# Changing a minibinder against shikimate kinase

Target, shikimate kinase from Mobiluncus mulieris: MMASHLALVSLPGAHLVDLARLLGERSGWPVIEVHEAADLLKADLTQPGIWVLPSNILETPVANRVEEFQVEGGRLIFVSMTWEDSWKAATAGMAPHESGLPWRATYRQLARERMRCLRKLADSEVSGNGTLAEVADRIEAEFGGKPV

Starting minibinder, 94 residues: MEDKELEEVKENIEDGAEIVEESKDKKQAAFIIELAKVYLRRFLEKLLKTSGDGKELIKELYKAVKKEAEEVKNNPAKRKAYEELLEVIEEFLK

The predicted pose of the binder on its target:
């Protein structure tokens, strides 16, 4: 049972680092934050830990690296959220835009497509609703308990 | 009809740069830039696929965006946004 490679991905604004830190505290695994998608091109994909991936991992050559991670036994989990919650979190603190409809509407379309693609790429989907502890519990249930 | 779409993209690029300048931090600015790049790339792909004059229209867009980038070159936040968007357009001109 190989459970030492987890990767978390979601839409922008999902606060995955906080989730990964909680999982790391529970498991003793290191948290490996990938700040930009391009960093995956040279990353050591065999390093055990809880990887936090950016949301823009669906284009080549980065998508190929994510698939290599999975072939090497890594599990990619899509932590789901609505596009509305993602937009709100990602734009928090920005001035209101009365004519922001083109950007919000454009994001709605892009986010729905991204969610569709992430569901296909990920090994599992877990709801991001609720507290970090509740989400962590769902992830741990997918693995039959705490990772090694 | 495509002239309207091209003008809309130019406006969205300008709006994107304004939003980047208003961003509270580097991460939020990066989110807006990435959204704008994905939007622009999809538009350019569609333009090449559906228009016989697609390449020439992309050249026209490039010239317009480059002119706008020069006008804001002393604004670091907008400069970065325009540089990244110009790189996307340049991919389609090679």
């Amino acid at each position: 049972m190989m459970a030492s490679h987890l990767a978390l991905v979601s839409l922008p604004g999902a606060h995955l680092v906080d989730l990964a830190r909680l999982l790391g505290e529970r498991s003793g695994w290191p948290v490996i934050e990938v700040h930009e998608a391009a960093d995956l091109l040279k990353a050591d994909l065999t390093q055990p830990g809880i990887w936090v991936l950016p949301s823009n991992i669906l284009e080549t050559p980065v998508a190929n690296r994510v698939e290599e991670f999975q072939v090497e036994g890594g599990r990619l989990i899509f932590v789901s959220m609505t596009w509305e919650d993602s937009w709100k979190a990602a734009t928090a603190g920005m001035a209101p835009h009365e004519s922001g409809l083109p950007w919000r509407a454009t994001y709605r379309q892009l986010a729905r497509e991204r969610m569709r693609c992430l569901r296909k790429l990920a090994d599992s989907e877990v709801s991001g609703n609720g507290t970090l502890a509740e989400v962590a519990d769902r992830i741990e249930a997918e693995f039959g308990g705490k990772p090694v | 009809m495509e002239d309207k779409e091209l003008e809309e993209v130019k406006e969205n690029i300008e709006d994107g740069a304004e939003i980047v300048e208003e961003s509270k931090d580097k991460k939020q600015a990066a989110f807006i830039i990435e959204l704008a790049k994905v939007y622009l790339r999809r538009f350019l792909e569609k333009l090449l696929k559906t228009s016989g004059d697609g390449k020439e229209l992309i050249k026209e867009l490039y010239k317009a965006v480059k002119k706008e980038a020069e006008e804001v070159k002393n604004n670091p936040a907008k400069r970065k946004a325009y540089e990244e968007l110009l790189e996307v357009i340049e991919e389609f001109l090679k």

The starting binder meets the target mainly through its second helix. Its Phe31 rests against the target's Pro12, Trp87, Ala90 and Tyr107, its Leu35 against Trp103 and Tyr107, and its Ile32 against Met94. From the first helix, binder Ile19 reaches target Trp103.

All structures and outcomes here come from computation, not from an assay. Each mutant is compared with the baseline, the best design up to that point.

## E22Y + E34T

For E22Y + E34T, the predicted consequence is a large loss in binding. Binder Glu22 only grazes target His97, and binder Glu34 only grazes target Asn56, yet the mutant has no reliable pose. Such faint contacts do not explain the loss.

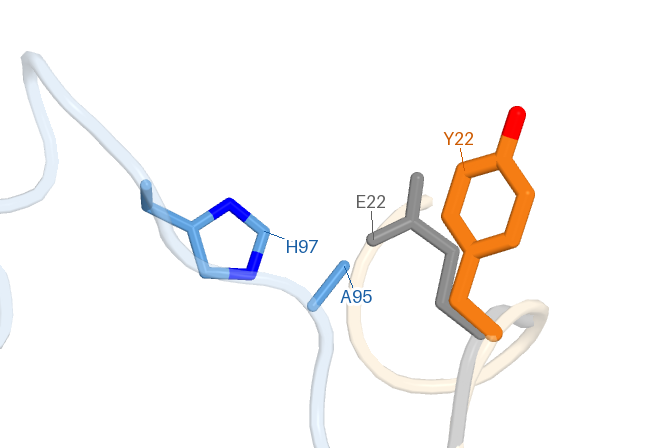
E22Y overlaid on the baseline pose near target Ala95 and His97, with the old side chain gray, the new one orange and target residues blue. These views use one predicted model apiece and draw its polar contacts as dashes; a bond that most other predictions lack is treated as absent in the text.

## I89F

I89F is predicted to bind better than the baseline, and is carried forward. Binder position 89, in the fourth helix, makes no lasting target contact as either Ile or Phe. Elsewhere, binder Tyr39 comes to rest on target Trp103, so the larger side chain may act indirectly, through the binder's own packing.

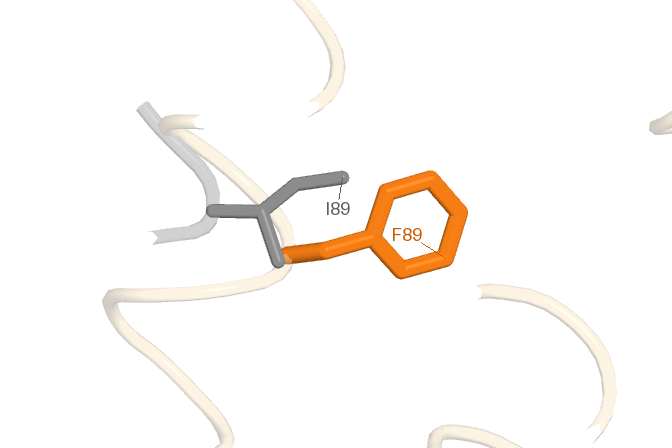
I89F, with no target residue near enough to draw.

## F31Y + I32V + L35F + A36E

The mutant F31Y + I32V + L35F + A36E shows a steep drop in predicted affinity and has no dependable pose. All four changes fall on the nonpolar face of the binder's second helix. They add a hydroxyl near target Pro12 and Trp87, shorten the side chain on Met94, and bring extra bulk and a charge against Trp103. Any of these could spoil the fit.

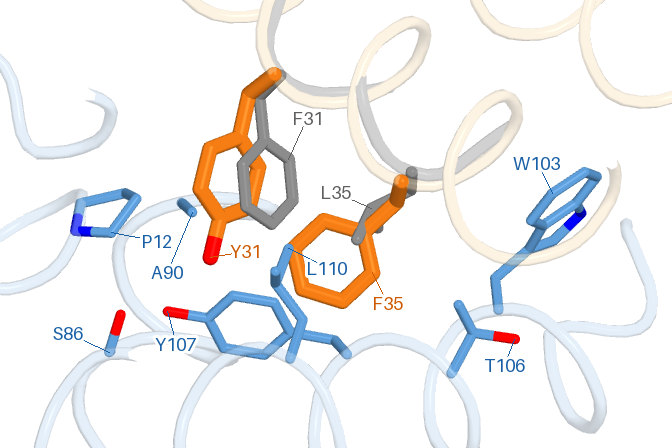
L35F and F31Y overlaid on the baseline pose, among target residues including Pro12, Trp103 and Tyr107.

## D15V + I19F + E22T + R42N

Given D15V + I19F + E22T + R42N, the binder is expected to hold the target better, and this becomes the baseline. In its first helix, Val15 packs against target His97 and Leu101, where Asp had no stable contact. Binder Phe19 keeps target Met94 and Trp103 while trading Glu98 for His97 and Leu101.

Binder Thr22 removes a negative charge near target Glu98, and binder Asn42 preserves the hydrogen bond to target Gln109. More nonpolar contact and less repulsion plausibly both help, though no change is tested alone.

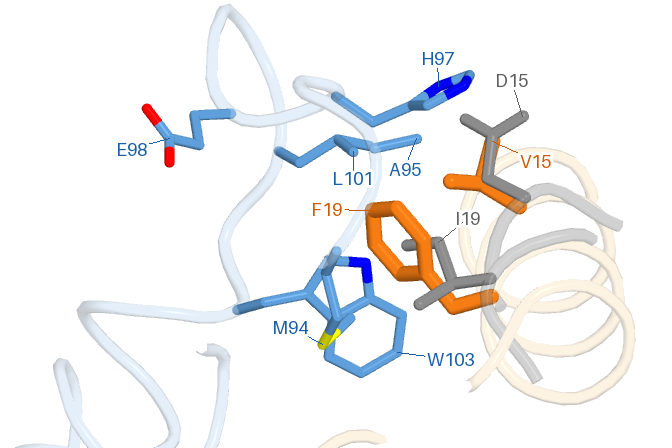
I19F and D15V beside target residues including Met94, His97, Leu101 and Trp103.

## F19Y + A77P

F19Y + A77P probably makes no real difference to predicted affinity, so the baseline stays. Binder Tyr19 hydrogen-bonds to the backbone of target Ala95 and His97 but gives up Leu101 and Trp103. The new polar bonds may simply offset the lost packing. Binder position 77 has no steady target contact in either form.

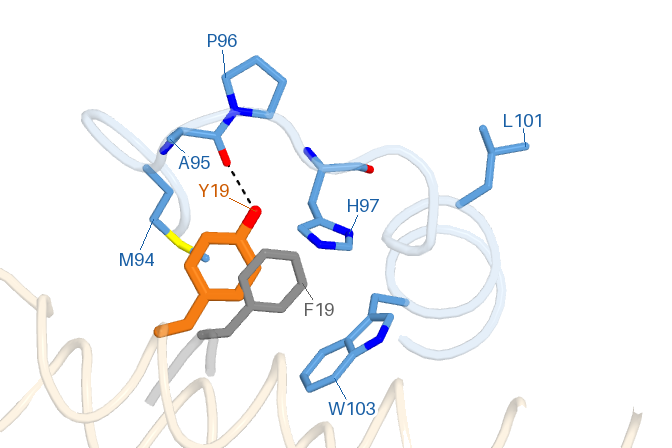
F19Y with target Met94, Ala95, Pro96, His97, Leu101 and Trp103.

## E2G + N12D

E2G + N12D brings a large predicted gain and is kept. Binder position 2 makes no lasting contact, while binder Asp12 adds target Trp103 to the Pro102 contact that Asn made. Along the same helix, binder Glu18 gains a hydrogen bond to target His97, and binder Val15 and Phe19 pick up target Ser99 and Gly100 while releasing Leu101 and Trp103, respectively. The helix appears to reseat on this loop, although the exchanges do not obviously explain so large a gain.

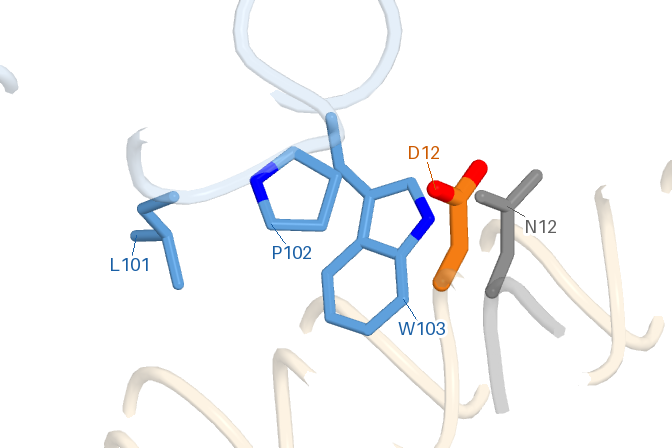
N12D next to target Leu101, Pro102 and Trp103.

## E14R + E18K

E14R + E18K is likely weaker in modelled binding than the baseline. Binder Lys18 loses the hydrogen bond and packing that Glu made with target His97, and binder Val15 leaves target Ser99. Lysine cannot accept a hydrogen bond as glutamate can, which may matter in this pose. Binder position 14 has no steady contact, but its charge reversal could contribute too.

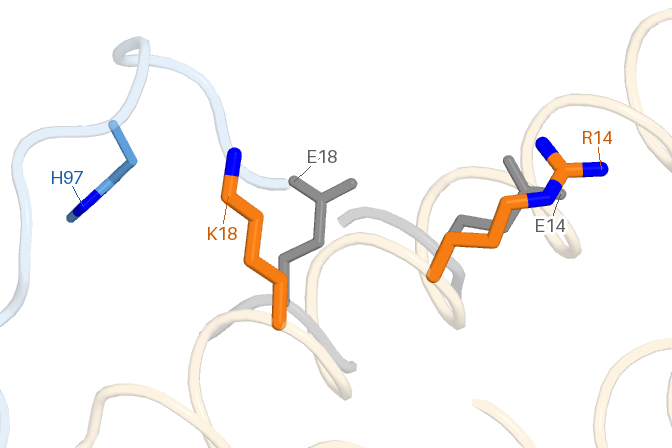
E18K and E14R near target His97.

## I13R + E18S + F19L + L35D

For I13R + E18S + F19L + L35D, predicted affinity falls sharply and no credible pose emerges. Binder Leu35 normally lies among target Trp87, Trp103, Thr106 and Tyr107, a costly place to bury a carboxylate. The mutant also shrinks binder Glu18 and Phe19, both on target His97, and puts a charge at binder position 13, beside target Trp103. L35D is a natural suspect, but it is not isolated.

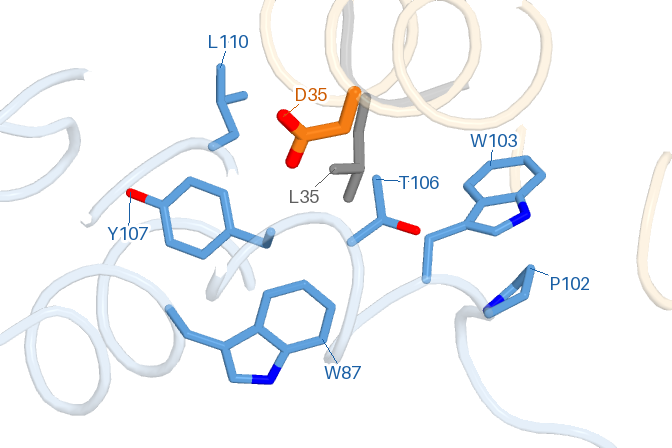
L35D overlaid on the baseline pose, amid target residues including Trp87, Trp103, Thr106 and Tyr107.

## S23A + K73L

With S23A + K73L, the binder is expected to bind far worse. Neither original loop residue holds the target steadily, and the new binder Ala23 merely brushes target Met94. Binder Asp12 loses target Pro102 and Trp103, while binder Phe31 gains target Thr91. The loop changes may alter how the helices sit, but the contacts leave the cause unclear.

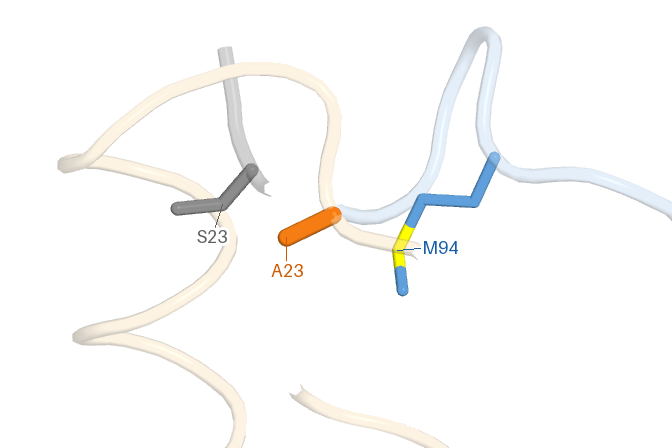
S23A beside target Met94.

## I32M + E68L

I32M + E68L reads as a probable gain in predicted affinity and becomes the baseline. The pose shifts: where binder Ile32 touched target Met94 and Leu101, the longer, flexible Met reaches Ala90 and Tyr107. Binder Val15 now meets target Trp103, binder Glu18 meets target Met94, and binder Phe19 meets target Thr91, while binder Asp12 loses its packing.

Binder position 68 has no steady target contact. Methionine is therefore the more direct explanation, though the two changes are never separated.

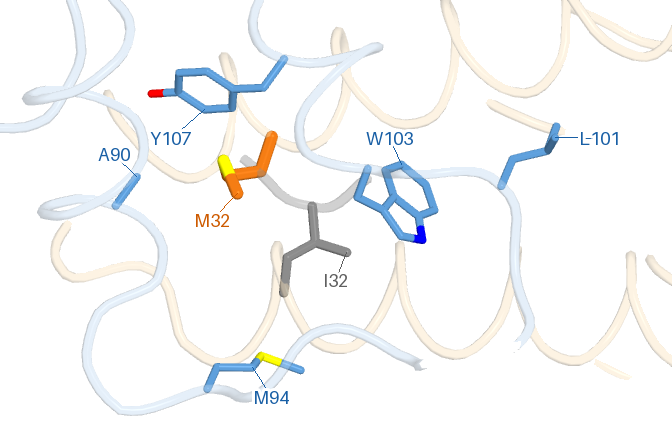
I32M with target Ala90, Met94, Leu101, Trp103 and Tyr107.

## E18P

The predicted result of E18P is a heavy loss in binding. Binder Pro18 drops the contact with target Met94, and its neighbors Val15, Phe19 and Thr22 lose target Trp103, Thr91 and Met94, respectively. Proline lacks the backbone NH that a helix needs, so distortion of the first helix is a reasonable inference.

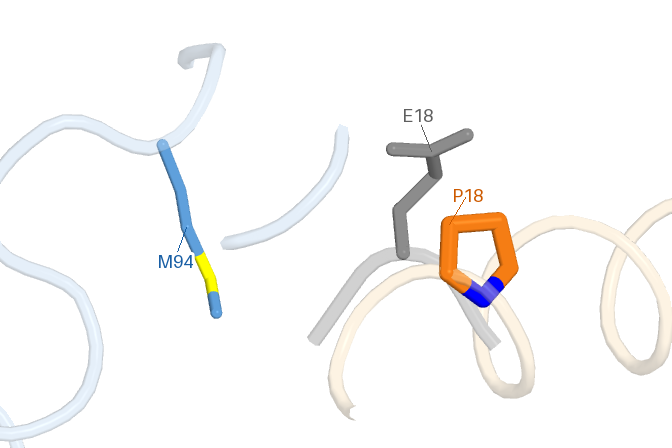
E18P near target Met94.

## K24I + V38I

K24I + V38I is predicted to bind much more weakly than the baseline. Binder Ile24 loses the faint contact Lys had with target Ala89, and binder Ile38 touches target Leu110 instead of Thr106. Binder Glu18 and Phe19 also part from target Met94 and Thr91. Extra bulk at position 38 might tilt the binder, or the loop change might disturb the first helix.

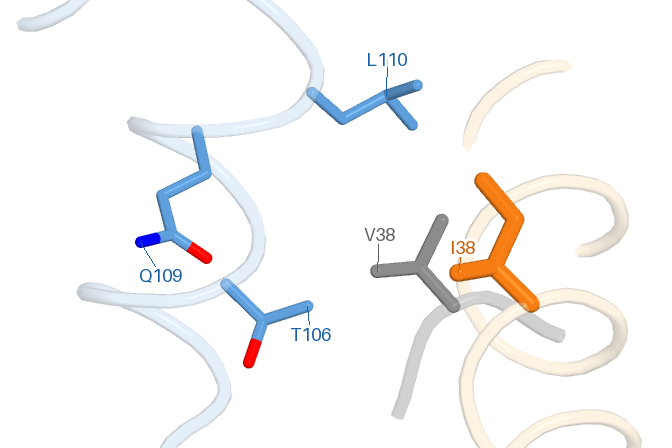
V38I beside target Thr106, Gln109 and Leu110.

## D12P

D12P causes a large decline in predicted affinity. Asp and Pro at this binder position both barely reach the target, near Trp103, so direct contact explains little. Binder Phe19 and Thr22 lose target Thr91 and Met94, and new packing by binder Ala36, Val38 and Tyr39 does not compensate. Again, proline probably deforms the first helix.

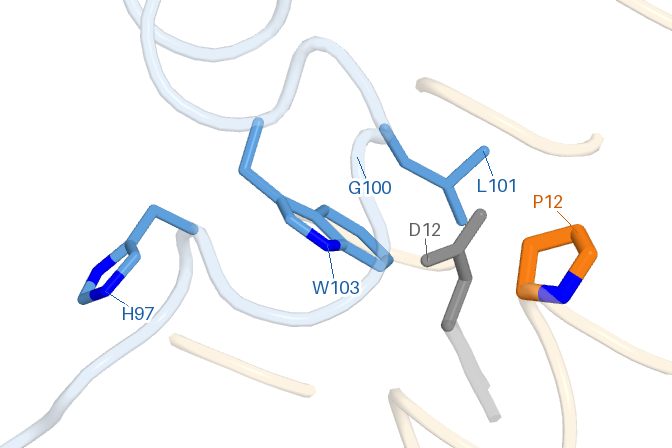
D12P near target His97, Gly100, Leu101 and Trp103.

## E11Q + K27A

Given E11Q + K27A, the binder is expected to bind about as before, and the baseline is retained. Binder Ala27 still touches target Pro54 but loses lysine's salt bridge to Glu33 and its packing on His35. Binder position 11 has no steady contact. The bridge may be worth little, or new packing of binder Phe19 and Ala36 on target Trp87 and Trp103 may make up for it.

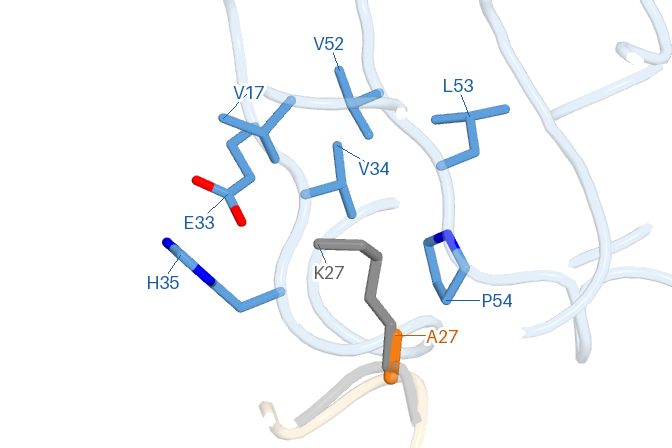
K27A among target residues including Glu33, His35 and Pro54.

## E18N + K26R

E18N + K26R probably leaves predicted affinity unchanged and is not adopted. Binder Arg26 reproduces lysine's salt bridge to target Glu36 and its packing on His35. Binder Asn18 only skims target Met94 and Glu98, suggesting that this pose depends little on the glutamate side chain.

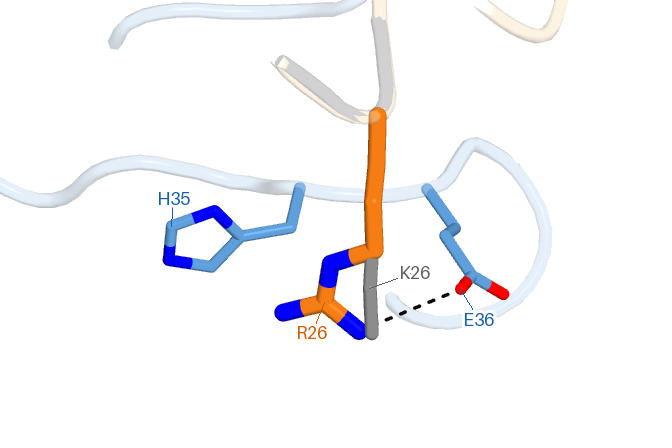
K26R with target His35 and Glu36.

## The resulting design

The best design carries E2G + N12D + D15V + I19F + E22T + I32M + R42N + E68L + I89F. It is predicted to bind far better than the start, with a confidently modelled interface.

Final sequence: MGDKELEEVKEDIEVGAEFVETSKDKKQAAFMIELAKVYLRNFLEKLLKTSGDGKELIKELYKAVKKLAEEVKNNPAKRKAYEELLEVFEEFLK

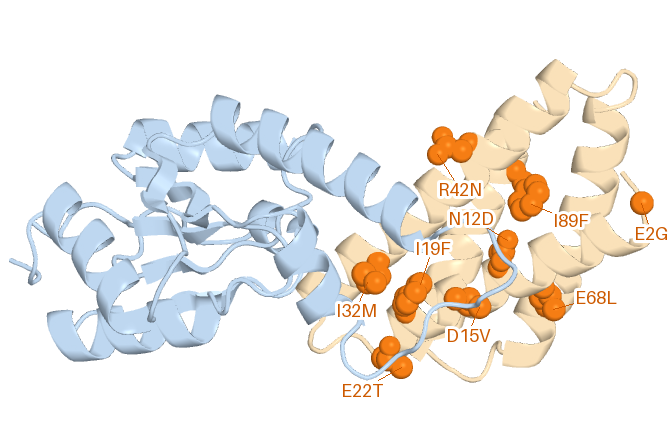
The final complex, with the target pale blue, the binder pale orange and the changed side chains as orange spheres.

## What this target wants

The predictions favor a nonpolar second-helix face. Binder Phe31 fits among target Leu11, Pro12, Tyr107, Leu110, Ala111 and Arg114. Binder Met32 reaches target Ala90 and Tyr107, and binder Leu35 lies against target Trp103, Thr106, Tyr107 and Leu110, with binder Val38 and Tyr39 extending the patch. The first helix adds a small hydrophobe at position 15 and an aromatic ring at 19, covering target Trp103, Thr91 and Met94.

Polar partners suit the rim. Binder Lys26 pairs with target Glu36, and Arg appears to serve as well. Binder Glu34 pairs with target Arg114, binder Gln28 bonds to the backbone of target Ala90, and binder Asn42 to target Gln109. Binder Lys27's bridge to target Glu33 seems dispensable.

The clearest thing to avoid is proline at binder positions 12 and 18. Less certainly, since the changes came in groups, the predictions disfavor charge at 35 or 36, added bulk at 35 or 38, and hydrophobic replacements in the binder's loops.